Target, an F5/8 type C domain-containing protein from Terriglobia: MAPAFLLPESTAREGGQGPEFRLDAHTRQPLLLTLGINRILEQESLEVSVWGSCDGKEWRPLVAFPPKSYCGKYHLTLDLARHSDVAMLRAQWTMSRWDQDRPQPLFGFYVYAEELQLHVAGAA

Starting design, an 89-residue minibinder: SLEELLEGIDIENITEEEMEKVVKEMEKLVKELKKKKKLSKKEKWLKRAAENTINNYIVFKRNPEAREVLLESLREFAQYYLELMRELQ

The site spans the target's strand residues Lys73 to Thr77, the stretch from Val63 to Lys68, and neighbors including Pro30, Glu47, Asp79, Arg82 and Leu116. The binder faces it with helices 3 and 4. All structures and binding outcomes here are predictions from a modeled interface, not measurements. Each trial mutates the current lead, initially the starting design.

## Trial 1

Binder Glu76, in helix 4, forms a salt bridge with target Lys68. What does E76I do?

Prediction: Computed binding drops sharply, and the variant cannot be placed reliably on the target. Isoleucine cannot pair with lysine's charge, so an important anchor is probably lost. The starting design stays.

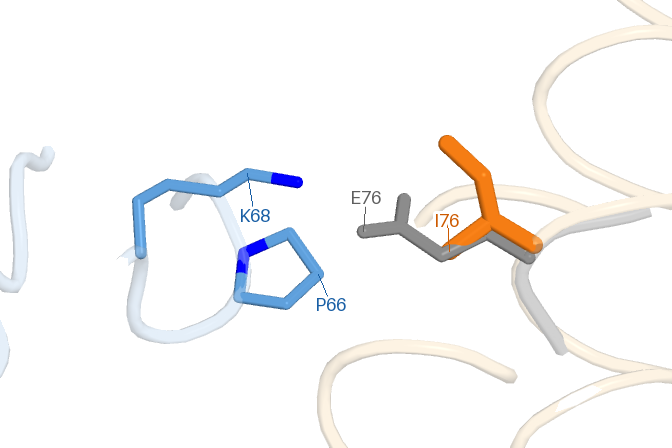
E76I laid onto the earlier pose, with the old side chain gray, the new one orange, and target Pro66 and Lys68 blue. The close-ups each come from a single predicted structure, whose polar contacts are dashed; the text goes by what most predictions agree on, which may be fewer bonds.

## Trial 2

Binder Glu72, in helix 4, rests against target His75 and hydrogen-bonds to its backbone and side chain. How does E72D fare?

Prediction: The calculation disfavors it. Asp72 keeps the charge but holds no lasting contact, probably because it is one carbon too short.

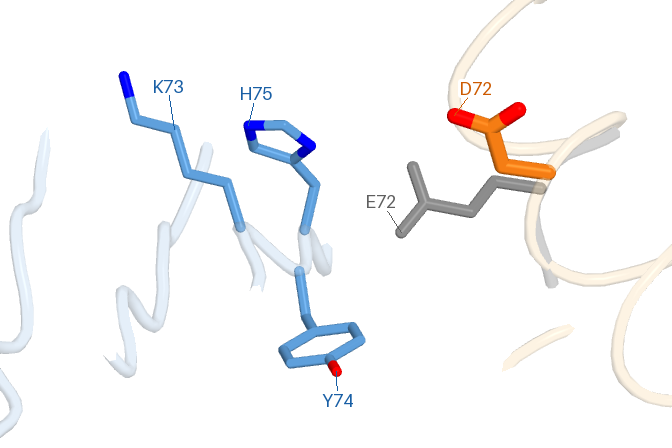
E72D beside target Lys73, Tyr74 and His75.

## Trial 3

Binder Ile58, in helix 3, only grazes target Asp79 and Arg82. What follows from I58E?

Prediction: Computed binding goes up, making this the current lead. Glu58 merely brushes target Arg82, though their opposite charges may help. Elsewhere, binder Glu76 and Tyr80 settle against target Pro66, while binder Trp45 loses that contact and its hydrogen bond to target Pro67's backbone.

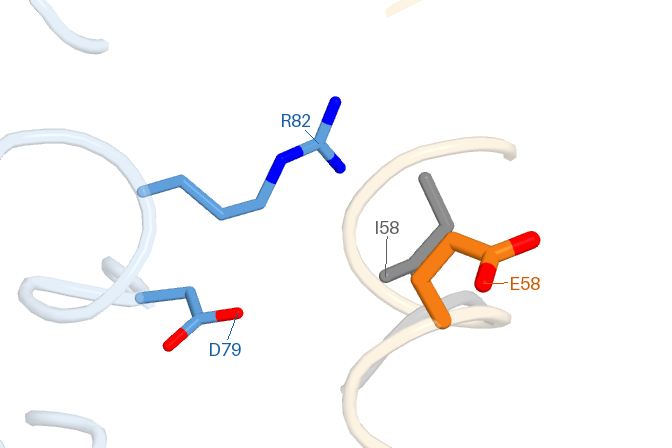
I58E beside target Asp79 and Arg82.

## Trial 4

In binder helix 3, Trp45 touches target Pro67, while Arg48 pairs with target Glu47 and lies against Ala64 and Pro66. How does W45D/R48N compare?

Prediction: It is superior by the score and becomes the current lead. Asn48 hydrogen-bonds to target Ala64's backbone, and binder Lys41 takes over the salt bridge to target Glu47. Asp45 still touches target Pro67 but sits near Glu47's like charge. The new bonds may outweigh that repulsion, though neither mutation can be credited alone.

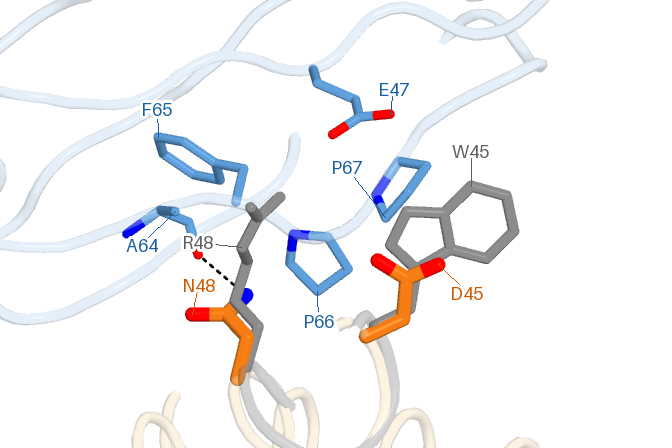
W45D/R48N with target Glu47, Ala64, Pro66 and Pro67.

## Trial 5

Binder Arg62, in helix 3, has no persistent target contact. What is the effect of R62K?

Prediction: Computed binding is essentially unchanged, so the current lead stays. Lys62 keeps the positive charge and likewise finds no partner.

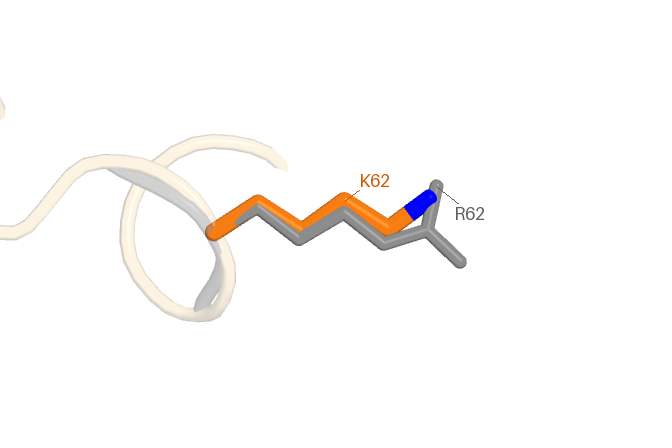
R62K, with no target residue near enough to draw.

## Trial 6

Binder Asn63, in the loop between helices 3 and 4, leans on target Leu116. What happens with N63V?

Prediction: The calculation has no clear preference. Val63 touches target Leu116 and Gln117, but binder Glu65 leaves Leu116, perhaps making an even trade.

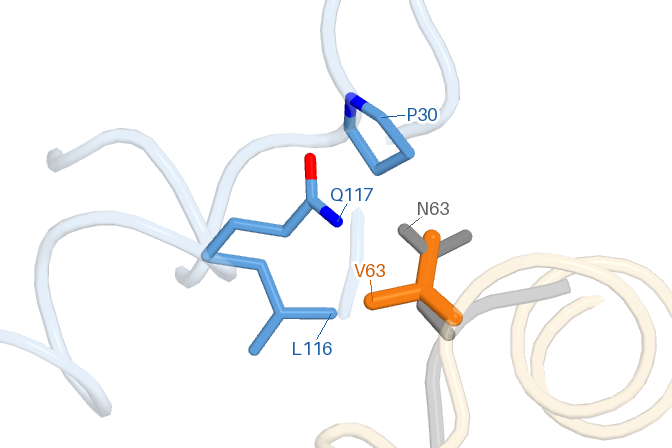
N63V near target Pro30, Leu116 and Gln117.

## Trial 7

Binder Arg62 lacks a regular partner, and Asn63 touches target Leu116. What does the combination R62K/N63V do?

Prediction: Modeled binding stays level. Lys62 now forms a salt bridge with target Asp79, Val63 repeats its trade of contacts, and binder Asn56 gains packing against target Thr77. The bridge may add little because water competes for such charges.

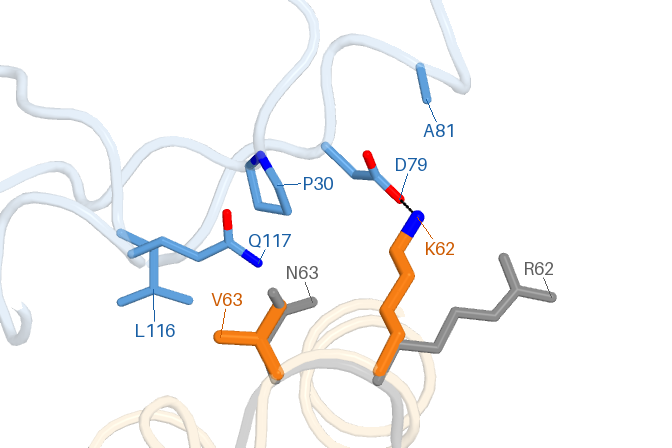
R62K/N63V near target Pro30, Asp79, Leu116 and Gln117.

## Trial 8

In binder helix 3, Asn48 bonds to target Ala64's backbone, and Val59 nestles among target Pro30, Thr77 and Asp79. How does N48M/V59I fare?

Prediction: Computed binding is reduced. Ile59 keeps the same neighbors, while Met48 lies against target Ala64 and Pro66 without the hydrogen bond. Binder Asp45's unfavorable approach to target Glu47 also disappears. The missing bond is a plausible cause, but isoleucine's extra bulk could contribute.

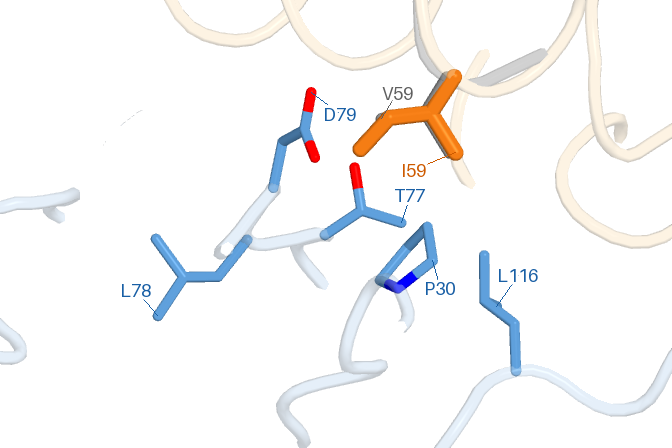
V59I among target Pro30, Thr77 and Asp79.

## Trial 9

Binder Glu65, in helix 4, lies against target Leu116 and Gln117. What comes of E65Q?

Prediction: The two designs are about equal by the score. Gln65 keeps both contacts, and binder Glu72 adds one with target Tyr74. The charge at position 65 seems dispensable.

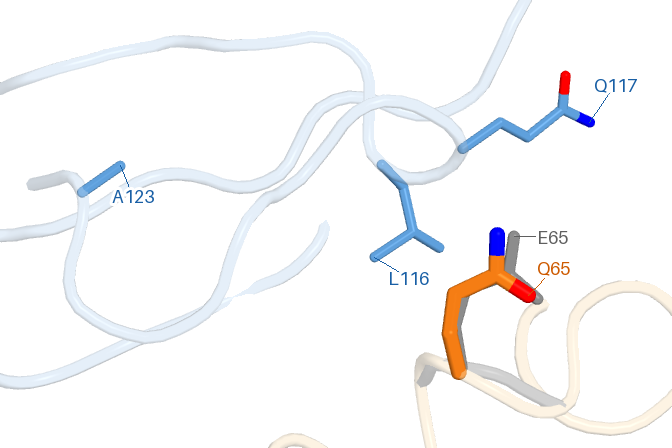
E65Q beside target Leu116 and Gln117.

## Trial 10

Binder Asn63 touches target Leu116, and Tyr80, in binder helix 4, rests on target Pro66. What does N63Y/Y80E do?

Prediction: Computed binding hardly moves. Tyr63 meets target Pro30 and Gln117, Glu80 only skims target Pro67, and binder Glu72 picks up target Tyr74. The changes may cancel, or each may matter little.

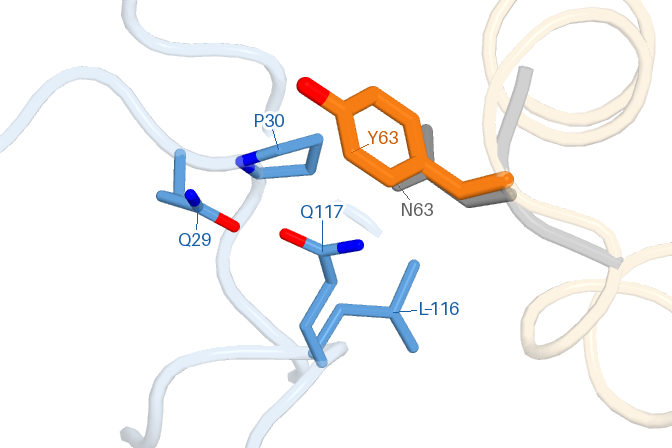
N63Y near target Pro30, Leu116 and Gln117.

## Trial 11

Binder Asn52, in helix 3, hydrogen-bonds to target Ala64's backbone and touches target Leu76. How does N52T compare?

Prediction: It is strongly disfavored by the calculation. Thr52 keeps both interactions and adds target Pro66. However, binder Asn48 loses its bond to target Ala64, binder Lys41 loses its salt bridge, and binder Asn55 switches from target Arg82 to Thr77's backbone. Threonine's short, branched shape may shift how the helix sits.

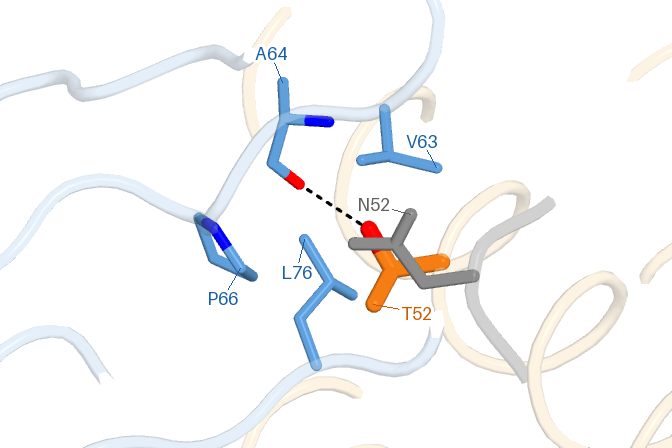
N52T among target Ala64, Pro66 and Leu76.

## Trial 12

In binder helix 4, Pro64 has no lasting target contact, while Val69 sits against target His75, Leu76 and Thr77. What follows from P64S/V69S?

Prediction: Computed binding goes down. Ser64 stays unengaged and Ser69 scarcely reaches the target. Binder Val59 loses target Thr77, although binder Asn63 gains a bond to target Gln117's backbone. Lost nonpolar packing is a likely cause, but the two mutations are not tested separately.

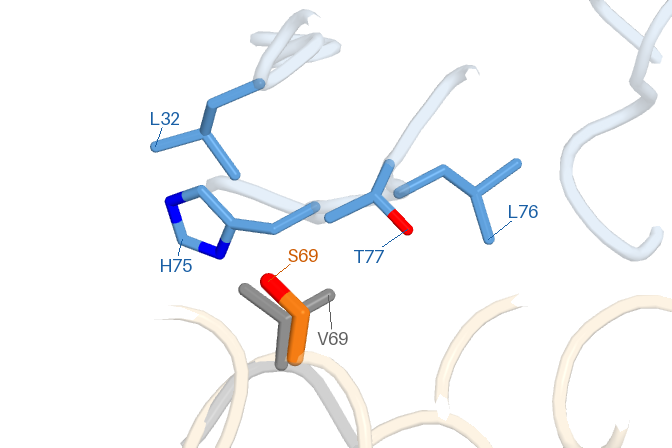
V69S near target Leu32, His75, Leu76 and Thr77.

## Trial 13

Neither Pro64 nor Ser73, both in binder helix 4, consistently touches the target. What happens with P64E/S73N?

Prediction: Modeled binding is about the same. Glu64 remains free, and Asn73 hydrogen-bonds to target His75's backbone. That bond may only replace one with water.

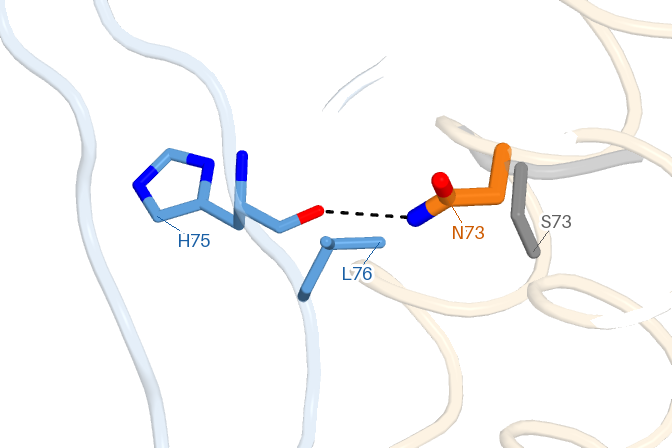
S73N beside target His75 and Leu76.

## Trial 14

Binder Asn52 bonds to target Ala64's backbone and lies against target Leu76. What does the similarly sized, nonpolar replacement N52L do?

Prediction: Computed binding falls steeply. Leu52 contacts target Pro66 and Leu76 but cannot make the hydrogen bond, and binder Val59 loses target Asp79. As with threonine, binder Asn48 loses its bond and Asn55 switches partners, suggesting that Asn52 holds its polar neighbors in position.

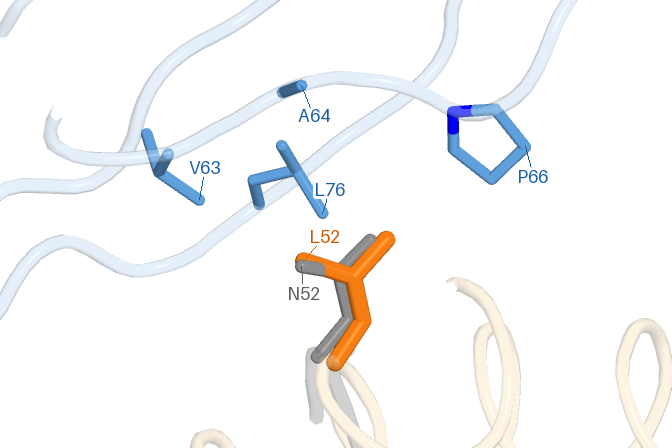
N52L among target Ala64, Pro66 and Leu76.

## Trial 15

Binder Asn63 touches target Leu116, while Arg67, in binder helix 4, has no stable target partner. How does N63V/R67K fare?

Prediction: The calculation rates it roughly even. Val63 keeps target Leu116, binder Glu65 loses it, and Lys67 stays unengaged. This region appears tolerant.

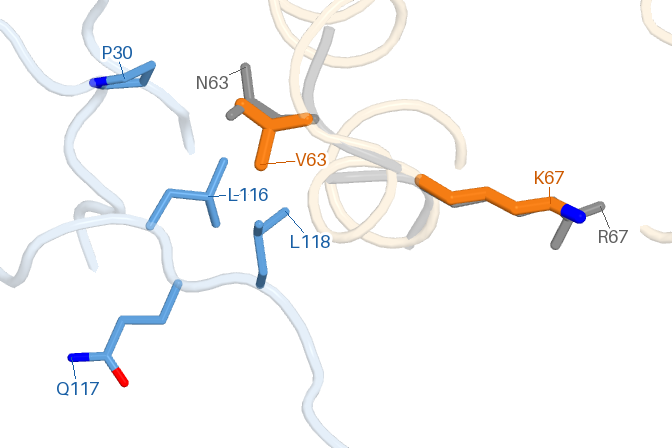
N63V/R67K near target Pro30, Leu116 and Gln117.

## Trial 16

Binder Asn48 hydrogen-bonds to target Ala64's backbone. What is the effect of N48E?

Prediction: The variant is inferior by the score. Glu48 touches target Ala64 without bonding to it. Like methionine, glutamate has no side-chain hydrogen bond donor, which may be what this spot needs.

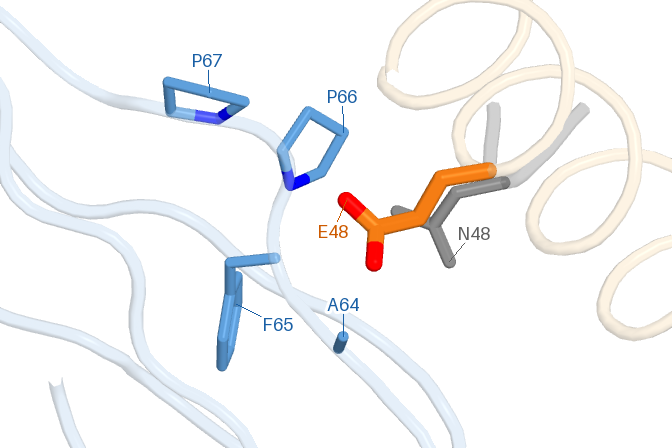
N48E beside target Ala64, Phe65 and Pro66.

## Trial 17

Binder Glu51, in helix 3, and Pro64, in helix 4, hold no sustained target contacts. What comes of E51T/P64E?

Prediction: Computed binding holds about steady. Neither new residue engages the target, which probably explains the tolerance.

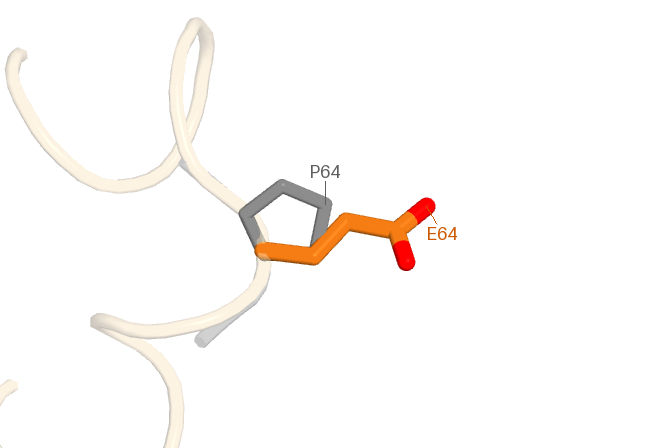
P64E, with no target residue within drawing range.

## Trial 18

Binder Glu65 touches target Leu116 and Gln117, while binder Glu72 rests on and hydrogen-bonds to target His75. How does E65Q/E72Q compare?

Prediction: Modeled binding is reduced. Gln65 retains target Leu116, but Gln72 only grazes target Lys73, Tyr74 and His75. Since E65Q alone is neutral, E72Q is the likely cause. Together with E72D, this suggests that both length and a carboxylate matter.

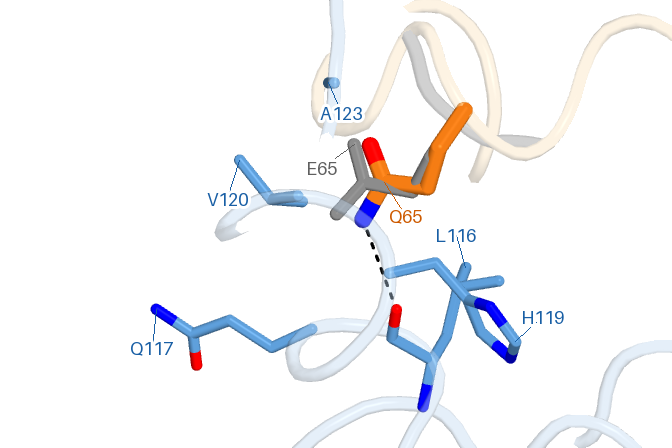
E65Q near target Leu116, Gln117 and Val120.

## Trial 19

Binder Val69 sits against target His75, Leu76 and Thr77, and binder Glu76 pairs with target Lys68. What does V69W/E76R do?

Prediction: The calculation heavily disfavors it and finds no reliable bound arrangement. Tryptophan may crowd the strand and arginine may repel target Lys68, but their effects cannot be separated.

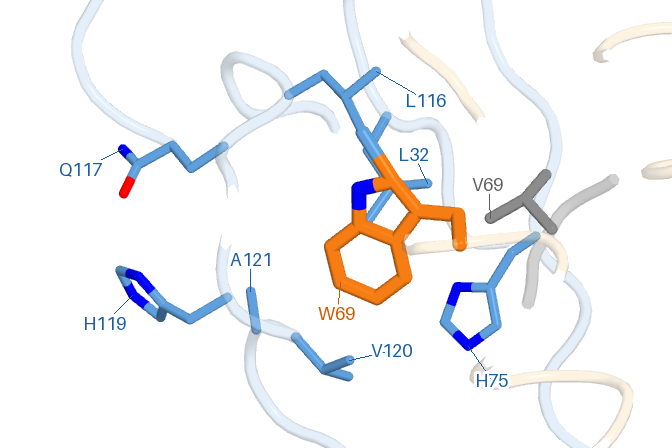
V69W near target Leu32, His75 and Leu116.

## The final design

The best design overall comes from trial 4 and carries W45D/R48N/I58E: SLEELLEGIDIENITEEEMEKVVKEMEKLVKELKKKKKLSKKEKDLKNAAENTINNYEVFKRNPEAREVLLESLREFAQYYLELMRELQ

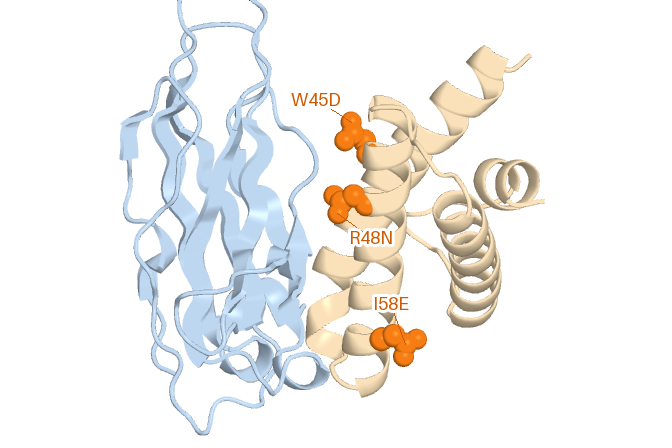
The final complex, with the target pale blue, the binder pale orange, and the side chains changed by W45D/R48N/I58E as orange spheres.

On binder helix 3, the predictions favor compact amides that hydrogen-bond to the target's backbone, especially Asn52 and also Asn48, both at target Ala64. Binder Asn55 and Asn56 bond to target Arg82 and Thr77, respectively, but are untested. Glutamate is preferred over isoleucine at position 58, near target Arg82, while Asp45 is supported only in combination with Asn48.

On binder helix 4, they favor Glu72 for target His75 and Glu76 for target Lys68. Binder Val59 and Val69 supply compact nonpolar packing around target Thr77, though the evidence for each comes from paired mutations.

The predictions argue against threonine or leucine at binder position 52, glutamate at 48, shortening or neutralizing Glu72, and removing the negative charge at 76. The mutations tried at binder positions 51, 62 to 65, 67, 73 and 80 bring no clear gain in predicted binding, even when they add contacts.